Interviewer: What are the two sequences?

Designer: The target is a microbial-type PARG catalytic domain-containing protein from Liquorilactobacillus: MTNLTPTDYRNIAHHTMNLYQVEMNGLPQHSKLVKQLLVPNKNSSQNQTRIFVKNENLLTRLKKIPVGTKIGILSFASPIIIGGNFKAGINAQEQTICRNSYLYPELLQFRREYYYYNQQHENQGFYSRRMIVSQQVKFLRDETEMNYLRPARMIDVVSMAAPDVSLMKKKHYPISQRELRADLRWRITQILRQFAALGDQDLILGAFGCGSFENDAWMVAKIFQQQLTTTEFATAFKNIYFSITDLKQTAVFTAILSEHPRPLVDQK

The starting binder is a nanobody, numbered sequentially along its chain: DVQLQASGGGSVQAGGSLRLSCVASQNLLSFLFMGWYRQVPGSQRERVALIVNEVPLYAGSVEGRFTISRDNAKNSIYLQMNNLKPEDSAVYYCRAVGRGDYWGQGTQVTVSS

Predicted structure:
């Protein structure tokens, strides 16, 4: 059905940017750079956060969530290339977001403090732990990338990079599983705290850093499972969807996240 | 209440083969995933092979040597273990996860050099 070519993706990207220029040029932007670990959010709910793992496109999930629900989406950001070079017709998670929303113009504000900064601080493939938080980004199209959402959806987006294990391998940097695990736990905690601070009810996450950055899906899924069973996050959201397009990664996340959450024992 | 019955363990020389079976007391479509784990005394159980939504997953140490399969008509999963090594010796447990988390009683596999 949606057998889009790289040329099709490039055309969709240009059309989105043209629409942005007509509709949004000169209007205020709503993004900020977050550099430091956020404090725990004290909001609580009477109900456990429900967790789902689905083999699906993130836009498929977005369309299924009822209008009026406050939604947060994690963008698997490139640390050094604004929008992950989505204009070149690349088809991965960040590029899908940038092609079908007004996120890219929000990211341009951080050329110096995020992208250039990371270029100058490669940090053996970890870069920085900075993230870009963009509130109420307009999403235009469904998973076909040919049909417009009715209505368009206004979505909070957190743009965060994972450590780049592919780069570490290519440049023969030492790779410590302990350091990767600690760094990913820090980043995932930060992501979850940011969504909680925004009051997002439903989250669309995925196999963060498990694609071209080659992080181990078992490790990433386990870190999410561990964080989401803590007292801090177990009741922080209404629904969390891990929307994953790769079948094997979907199976890994399903296996790990379907292991029943531990009781609140680890809050000590 | 779900019961899992594991069988097919035994003793074999290195390079040999064994086939484990696990029969569930209810149909397999009611589970999110099933699989095989193993435990050596004094260690934690380790994941060996899973079937998750018809996708097989393997531990790196057994990939290429072990094959997990499922027969929905017999409410059973299987673990075909080829080219066995002494380090594969353990008690093998089947597990099913759905509304609950269920374990079989285990079956001993012993591989002699």
């Amino acid at each position: 059905m949606t057998n889009l070519t790289p040329t099709d993706y490039r055309n969709i990207a240009h059309h989105t940017m043209n629409l942005y220029q007509v509709e949004m040029n000169g209007l205020p932007q709503h993004s900020k750079l977050v550099k430091q670990l956020l404090v725990p959010n004290k909001n609580s709910s009477q109900n456990q956060t429900r967790i789902f793992v689905k083999n699906e496109n993130l836009l498929t999930r977005l369309k299924k969530i009822p209008v009026g629900t406050k939604i947060g989406i994690l963008s698997f950001a490139s640390p050094i290339i604004i929008g992950g070079n989505f204009k070149a017709g690349i088809n991965a998670q960040e590029q899908t977001i940038c092609r079908n929303s007004y996120l890219y113009p929000e990211l341009l504000q951080f050329r110096r403090e995020y992208y250039y900064y990371n270029q100058q601080h490669e940090n053996q493939g970890f870069y920085s732990r900075r993230m870009i938080v963009s509130q109420q980004v307009k999403f235009l199209r469904d998973e076909t990338e040919m049909n417009y959402l009715r209505p368009a959806r206004m979505i909070d987006v957190v743009s965060m990079a994972a450590p780049d294990v592919s780069l570490m391998k290519k440049k023969h940097y030492p790779i410590s599983q302990r350091e990767l695990r600690a760094d990913l736990r820090w980043r995932i905690t930060q992501i979850l705290r940011q969504f909680a601070a925004l009051g997002d009810q439903d989250l669309i996450l995925g196999a963060f850093g498990c694609g071209s950055f080659e992080n181990d899906a078992w490790m990433v899924a386990k870190i999410f499972q561990q964080q989401l069973t803590t007292t801090e996050f177990a009741t922080a959201f209404k629904n969390i969807y891990f929307s994953i397009t790769d079948l094997k990664q979907t199976a890994v996340f399903t296996a790990i996240l379907s292991e029943h959450p531990r009781p609140l024992v680890d809050q000590k | 209440d779900v019961q899992l019955q594991a069988s097919g363990g035994g003793s074999v020389q290195a390079g040999g083969s064994l086939r484990l079976s696990c029969v569930a007391s209810q149909n397999l479509l009611s589970f999110l995933f099933m699989g095989w784990y193993r435990q050596v005394p004094g260690s934690q159980r380790e994941r060996v092979a899973l079937i998750v939504n018809e996708v097989p997953l393997y531990a790196g140490s057994v990939e290429g040597r072990f094959t997990i399969s499922r027969d929905n008509a017999k409410n059973s999963i299987y673990l075909q273990m080829n080219n066995l090594k002494p380090e594969d010796s353990a008690v093998y447990y089947c597990r099913a996860v759905g509304r609950g988390d269920y374990w079989g009683q285990g079956t001993q596999v012993t591989v002699s050099s």

Interviewer: Where does it sit?

Designer: On a helical surface and an adjoining loop. The binder's CDR2 covers the target's Trp218, Lys248, Ala251, Val252 and Thr254. Phe33 in CDR1 meets Ala255, and Arg95 in CDR3 forms a salt bridge with the loop's Glu259. All structures and effects on binding here are computed, not measured.

Interviewer: What happens with leucine 29 to serine, asparagine 53 to lysine and glutamate 54 to aspartate?

Designer: The modelled interface improves, and all three are kept. None of the new side chains steadily touches the target, but the binder's Val55 gains contact with Lys248, and its Gly98 backbone hydrogen-bonds to Arg262. The effect may be indirect, and no single mutation can be credited.

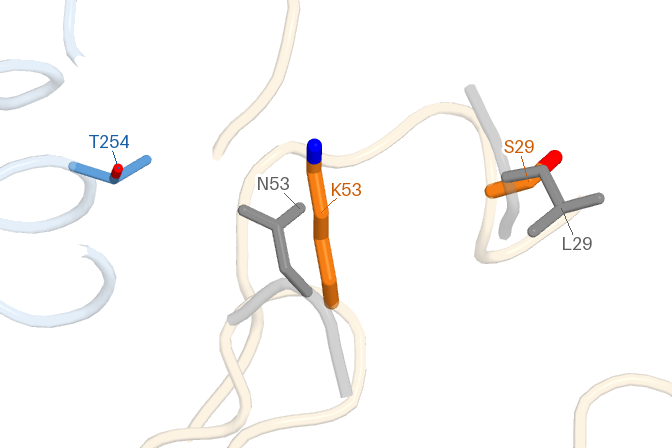
Asparagine 53 to lysine and leucine 29 to serine, with old side chains gray, new ones orange and the target's Thr254 blue. These views use one predicted model apiece and draw its polar contacts as dashes; the text goes by what most predictions agree on, which may be fewer bonds.

Interviewer: And leucine 32 to lysine, in CDR1?

Designer: A predicted gain, so it joins the best design so far. Leucine lay against the target's Gln267, whereas lysine rests on Ser258, and Gly98's bond to Arg262 disappears. A flexible, polar-tipped side chain may suit that spot better.

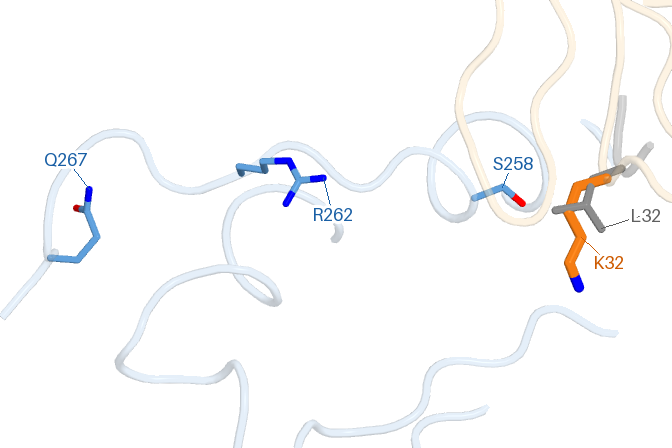
Leucine 32 to lysine, with the target's Ser258, Arg262 and Gln267.

Interviewer: What about leucine 28 to isoleucine with arginine 95 to lysine?

Designer: Predicted binding is improved, and both carry forward. Position 28 has no lasting contact either way. Lys95 keeps the salt bridge to the target's Glu259, while the binder's Asp101 now nestles against His260, hydrogen-bonding to its side chain and backbone. The smaller lysine may let CDR3 settle closer, though this mutant doesn't isolate it.

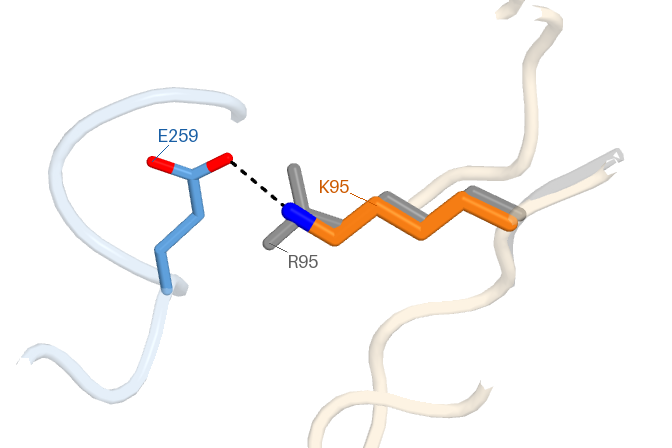
Arginine 95 to lysine, with the target's Glu259.

Interviewer: Leucine 50 to proline, valine 97 to isoleucine and aspartate 101 to threonine?

Designer: The modelled interface deteriorates sharply. Pro50 gives up leucine's contact with the target's Trp218, and Thr101 loses the His260 hydrogen bonds, only grazing Glu259. Ile97 still meets Ser258 and Glu259. Either loss could matter, and proline may also distort the backbone.

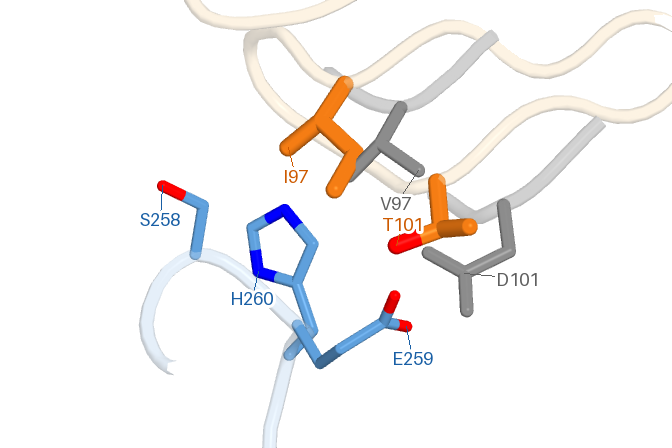
Valine 97 to isoleucine and aspartate 101 to threonine, with the target's Ser258, Glu259 and His260.

Interviewer: How do leucine 57 to valine, glycine 100 to asparagine and aspartate 101 to leucine fare?

Designer: They bring a large predicted loss. Leu57, in CDR2, touches the target's Trp218, Lys248, Ala251 and Val252, and the shorter valine misses Ala251. Asn100 finds no steady partner. Leu101 lies against Glu259 and Pro261, but its side chain cannot hydrogen-bond, and the binder's Arg99 also loses its backbone bond to His260.

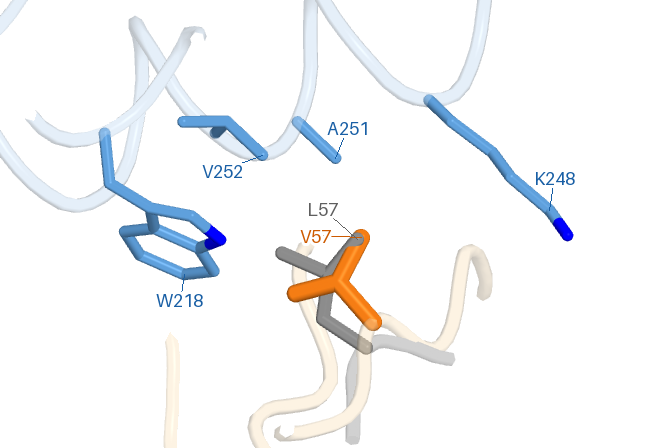
Leucine 57 to valine, with the target's Trp218, Lys248, Ala251 and Val252.

Interviewer: Valine 97 to leucine on its own?

Designer: It is predicted to be very harmful. Valine touches both Ser258 and Glu259 on the target, and leucine keeps only Ser258. The binder's Arg99 and Asp101 each lose a bond to His260, and Lys32 leaves Ser258. The longer side chain probably nudges CDR3 out of place.

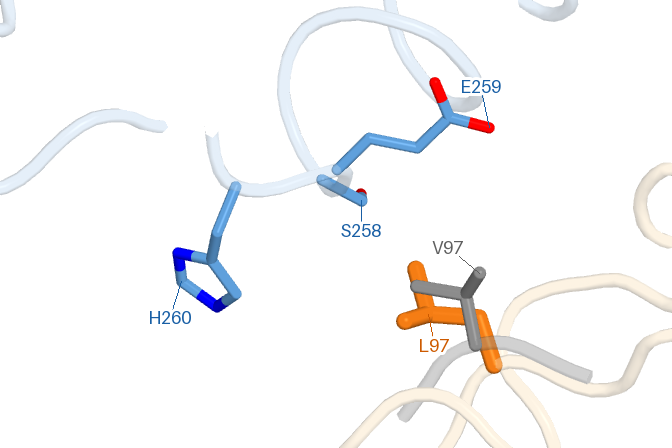
Valine 97 to leucine, with the target's Ser258, Glu259 and His260.

Interviewer: Suppose we combine leucine 57 to lysine and aspartate 101 to glycine.

Designer: That mutant is far less likely to bind, by the model. It has no reliable placement, so new contacts can't be read. Plausibly, a charge is unwelcome in a largely hydrophobic patch beside the target's Lys248, and glycine offers His260 no side chain.

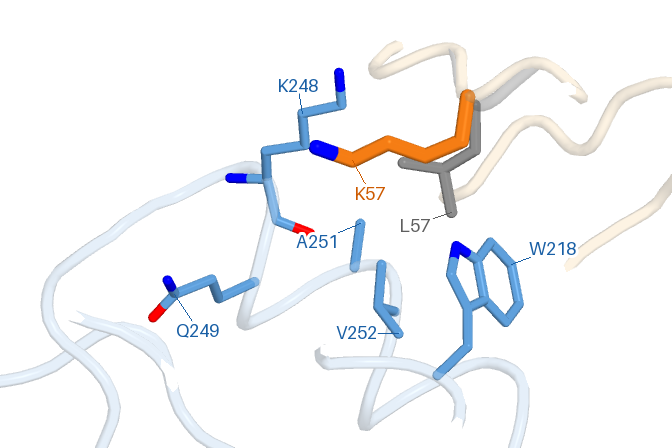
Leucine 57 to lysine, laid onto the earlier design's pose, with the target's Trp218, Lys248, Gln249, Ala251 and Val252.

Interviewer: Valine 52 to serine with aspartate 101 to asparagine?

Designer: Predicted binding is greatly reduced, and the docking is uncertain. Serine takes away hydrophobic surface that met the target's Ala251 and Thr254, while asparagine removes the negative charge beside His260. Their effects can't be separated.

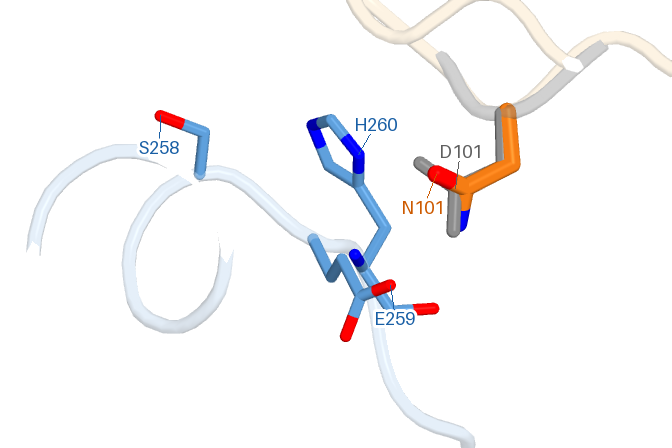
Aspartate 101 to asparagine, laid onto the earlier design's pose, with the target's Ser258, Glu259 and His260.

Interviewer: What does leucine 57 to phenylalanine do alone?

Designer: It causes a large predicted loss, with no dependable binding position. Phenylalanine is hydrophobic too, so I infer a problem of shape: its rigid ring may not fit between the target's Trp218 and Val252.

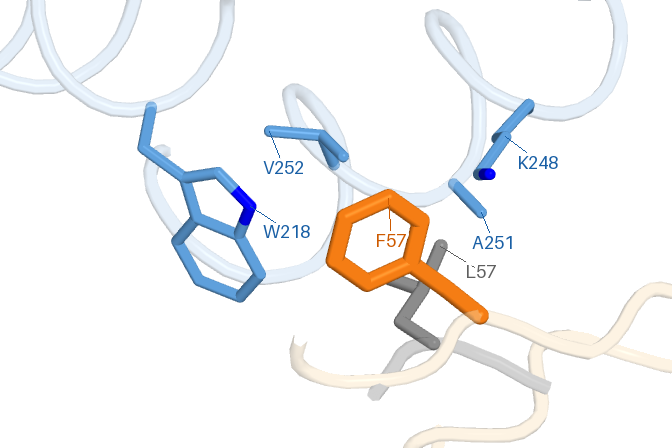
Leucine 57 to phenylalanine, with the target's Trp218, Lys248, Ala251 and Val252.

Interviewer: And leucine 57 to isoleucine?

Designer: The modelled interface deteriorates, though less severely. Isoleucine retains the target's Trp218, Ala251 and Val252 but loses Lys248. It matches leucine's size and branches nearer the backbone, suggesting that even the branch point matters.

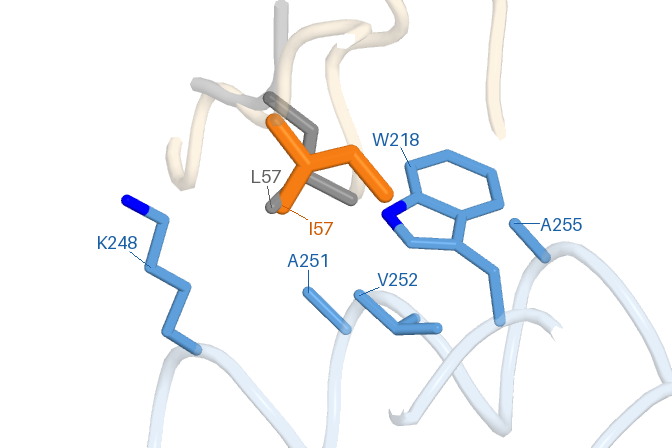
Leucine 57 to isoleucine, with the target's Trp218, Lys248, Ala251, Val252 and Ala255.

Interviewer: Valine 55 to leucine, leucine 57 to alanine and glycine 100 to arginine?

Designer: Together they are predicted to be very harmful. Ala57 only brushes the target's Trp218 and Val252, Leu55 keeps Leu247 but loses Ala251, and Arg100 skims His260 as glycine did. The framework's Arg47 gains a salt bridge to Glu259 but nears the like-charged Lys222. Thinner packing over the helices is a likely contributor.

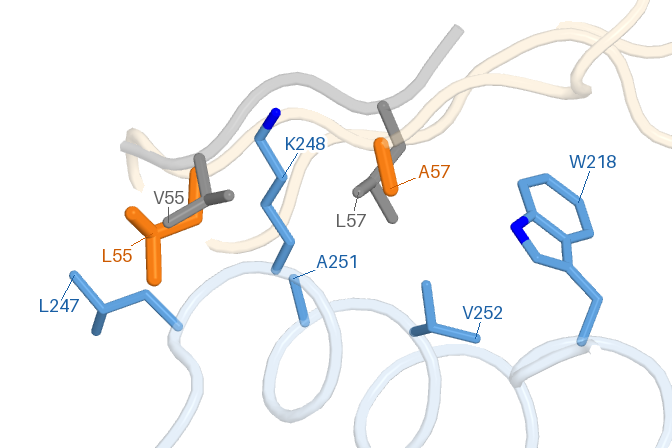
Leucine 57 to alanine and valine 55 to leucine, with the target's Trp218, Leu247, Lys248, Ala251 and Val252.

Interviewer: How about leucine 57 to tryptophan with glycine 98 to leucine?

Designer: Predicted binding is sharply reduced, and the model can't place the binder with confidence. Tryptophan may overfill leucine's space, and Leu98 adds bulk where glycine just grazed the target's His260.

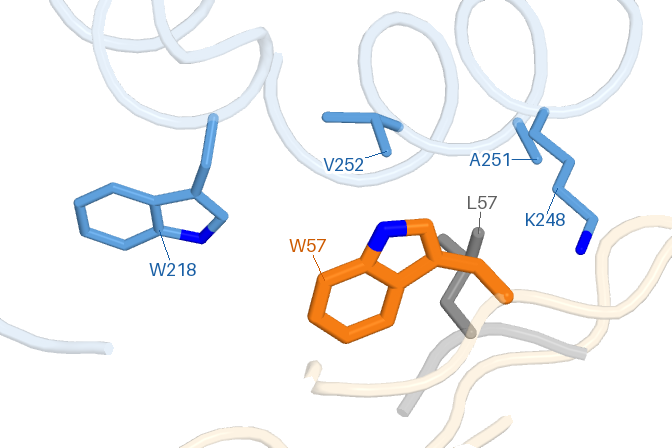
Leucine 57 to tryptophan, with the target's Trp218, Lys248, Ala251 and Val252.

Interviewer: Leucine 57 to phenylalanine, paired with glycine 100 to asparagine?

Designer: This mutant is much less likely to bind, by the model, and its placement is unresolved. Phe57 alone behaves similarly, so we learn little about Asn100 except that it offers no rescue.

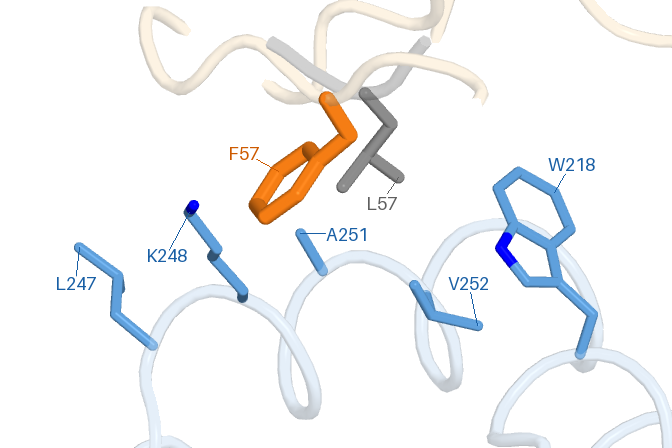
Leucine 57 to phenylalanine, with the target's Trp218, Leu247, Lys248, Ala251 and Val252.

Interviewer: And valine 97 to alanine?

Designer: A large predicted loss. Alanine no longer holds the target's Ser258 or Glu259, and the binder's Arg99 loses its bond to His260, although Phe33 picks up Ser258. Since leucine also fares badly here, valine's size seems to position CDR3.

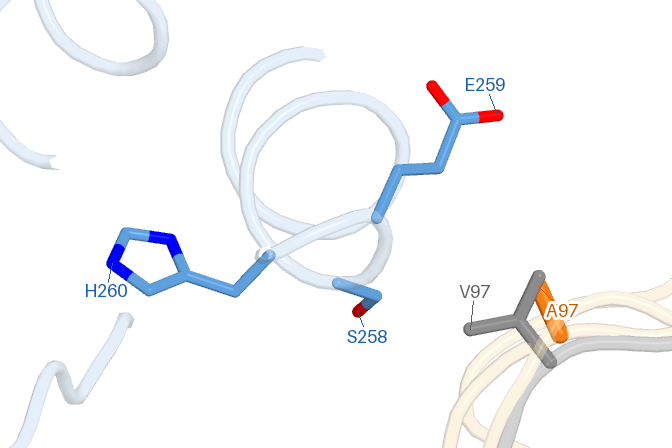
Valine 97 to alanine, with the target's Ser258, Glu259 and His260.

Interviewer: Which design is best overall?

Designer: The one carrying Ile28, Ser29, Lys32, Lys53, Asp54 and Lys95. Its modelled interface is confident, and predicted binding is greatly improved over the start: DVQLQASGGGSVQAGGSLRLSCVASQNISSFKFMGWYRQVPGSQRERVALIVKDVPLYAGSVEGRFTISRDNAKNSIYLQMNNLKPEDSAVYYCKAVGRGDYWGQGTQVTVSS

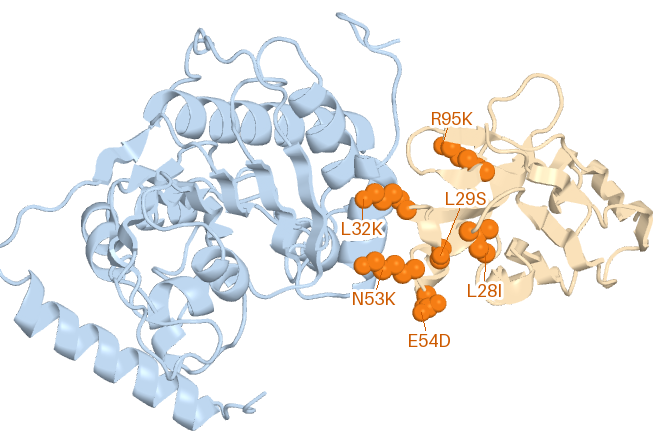
The final complex, with the target pale blue, the binder pale orange and the changed side chains as orange spheres.

Interviewer: What does this target want from a binder?

Designer: Over the helices, the predictions favor closely fitted aliphatic side chains, especially the binder's Leu57 against Trp218, Lys248, Ala251 and Val252. Leu50, Val52, Val55, Phe33 and Arg47 add packing around it. Toward the loop, they favor Lys32 at Ser258, Val97 at Ser258 and Glu259, Lys95 pairing with Glu259, and Asp101 and the Arg99 backbone hydrogen-bonding to His260.

They argue against aromatic rings or altered branching at 57, and against growing or shrinking Val97. Replacing Asp101, or putting a small or charged residue at 57, also looks unfavorable, though those mutations only appear alongside others.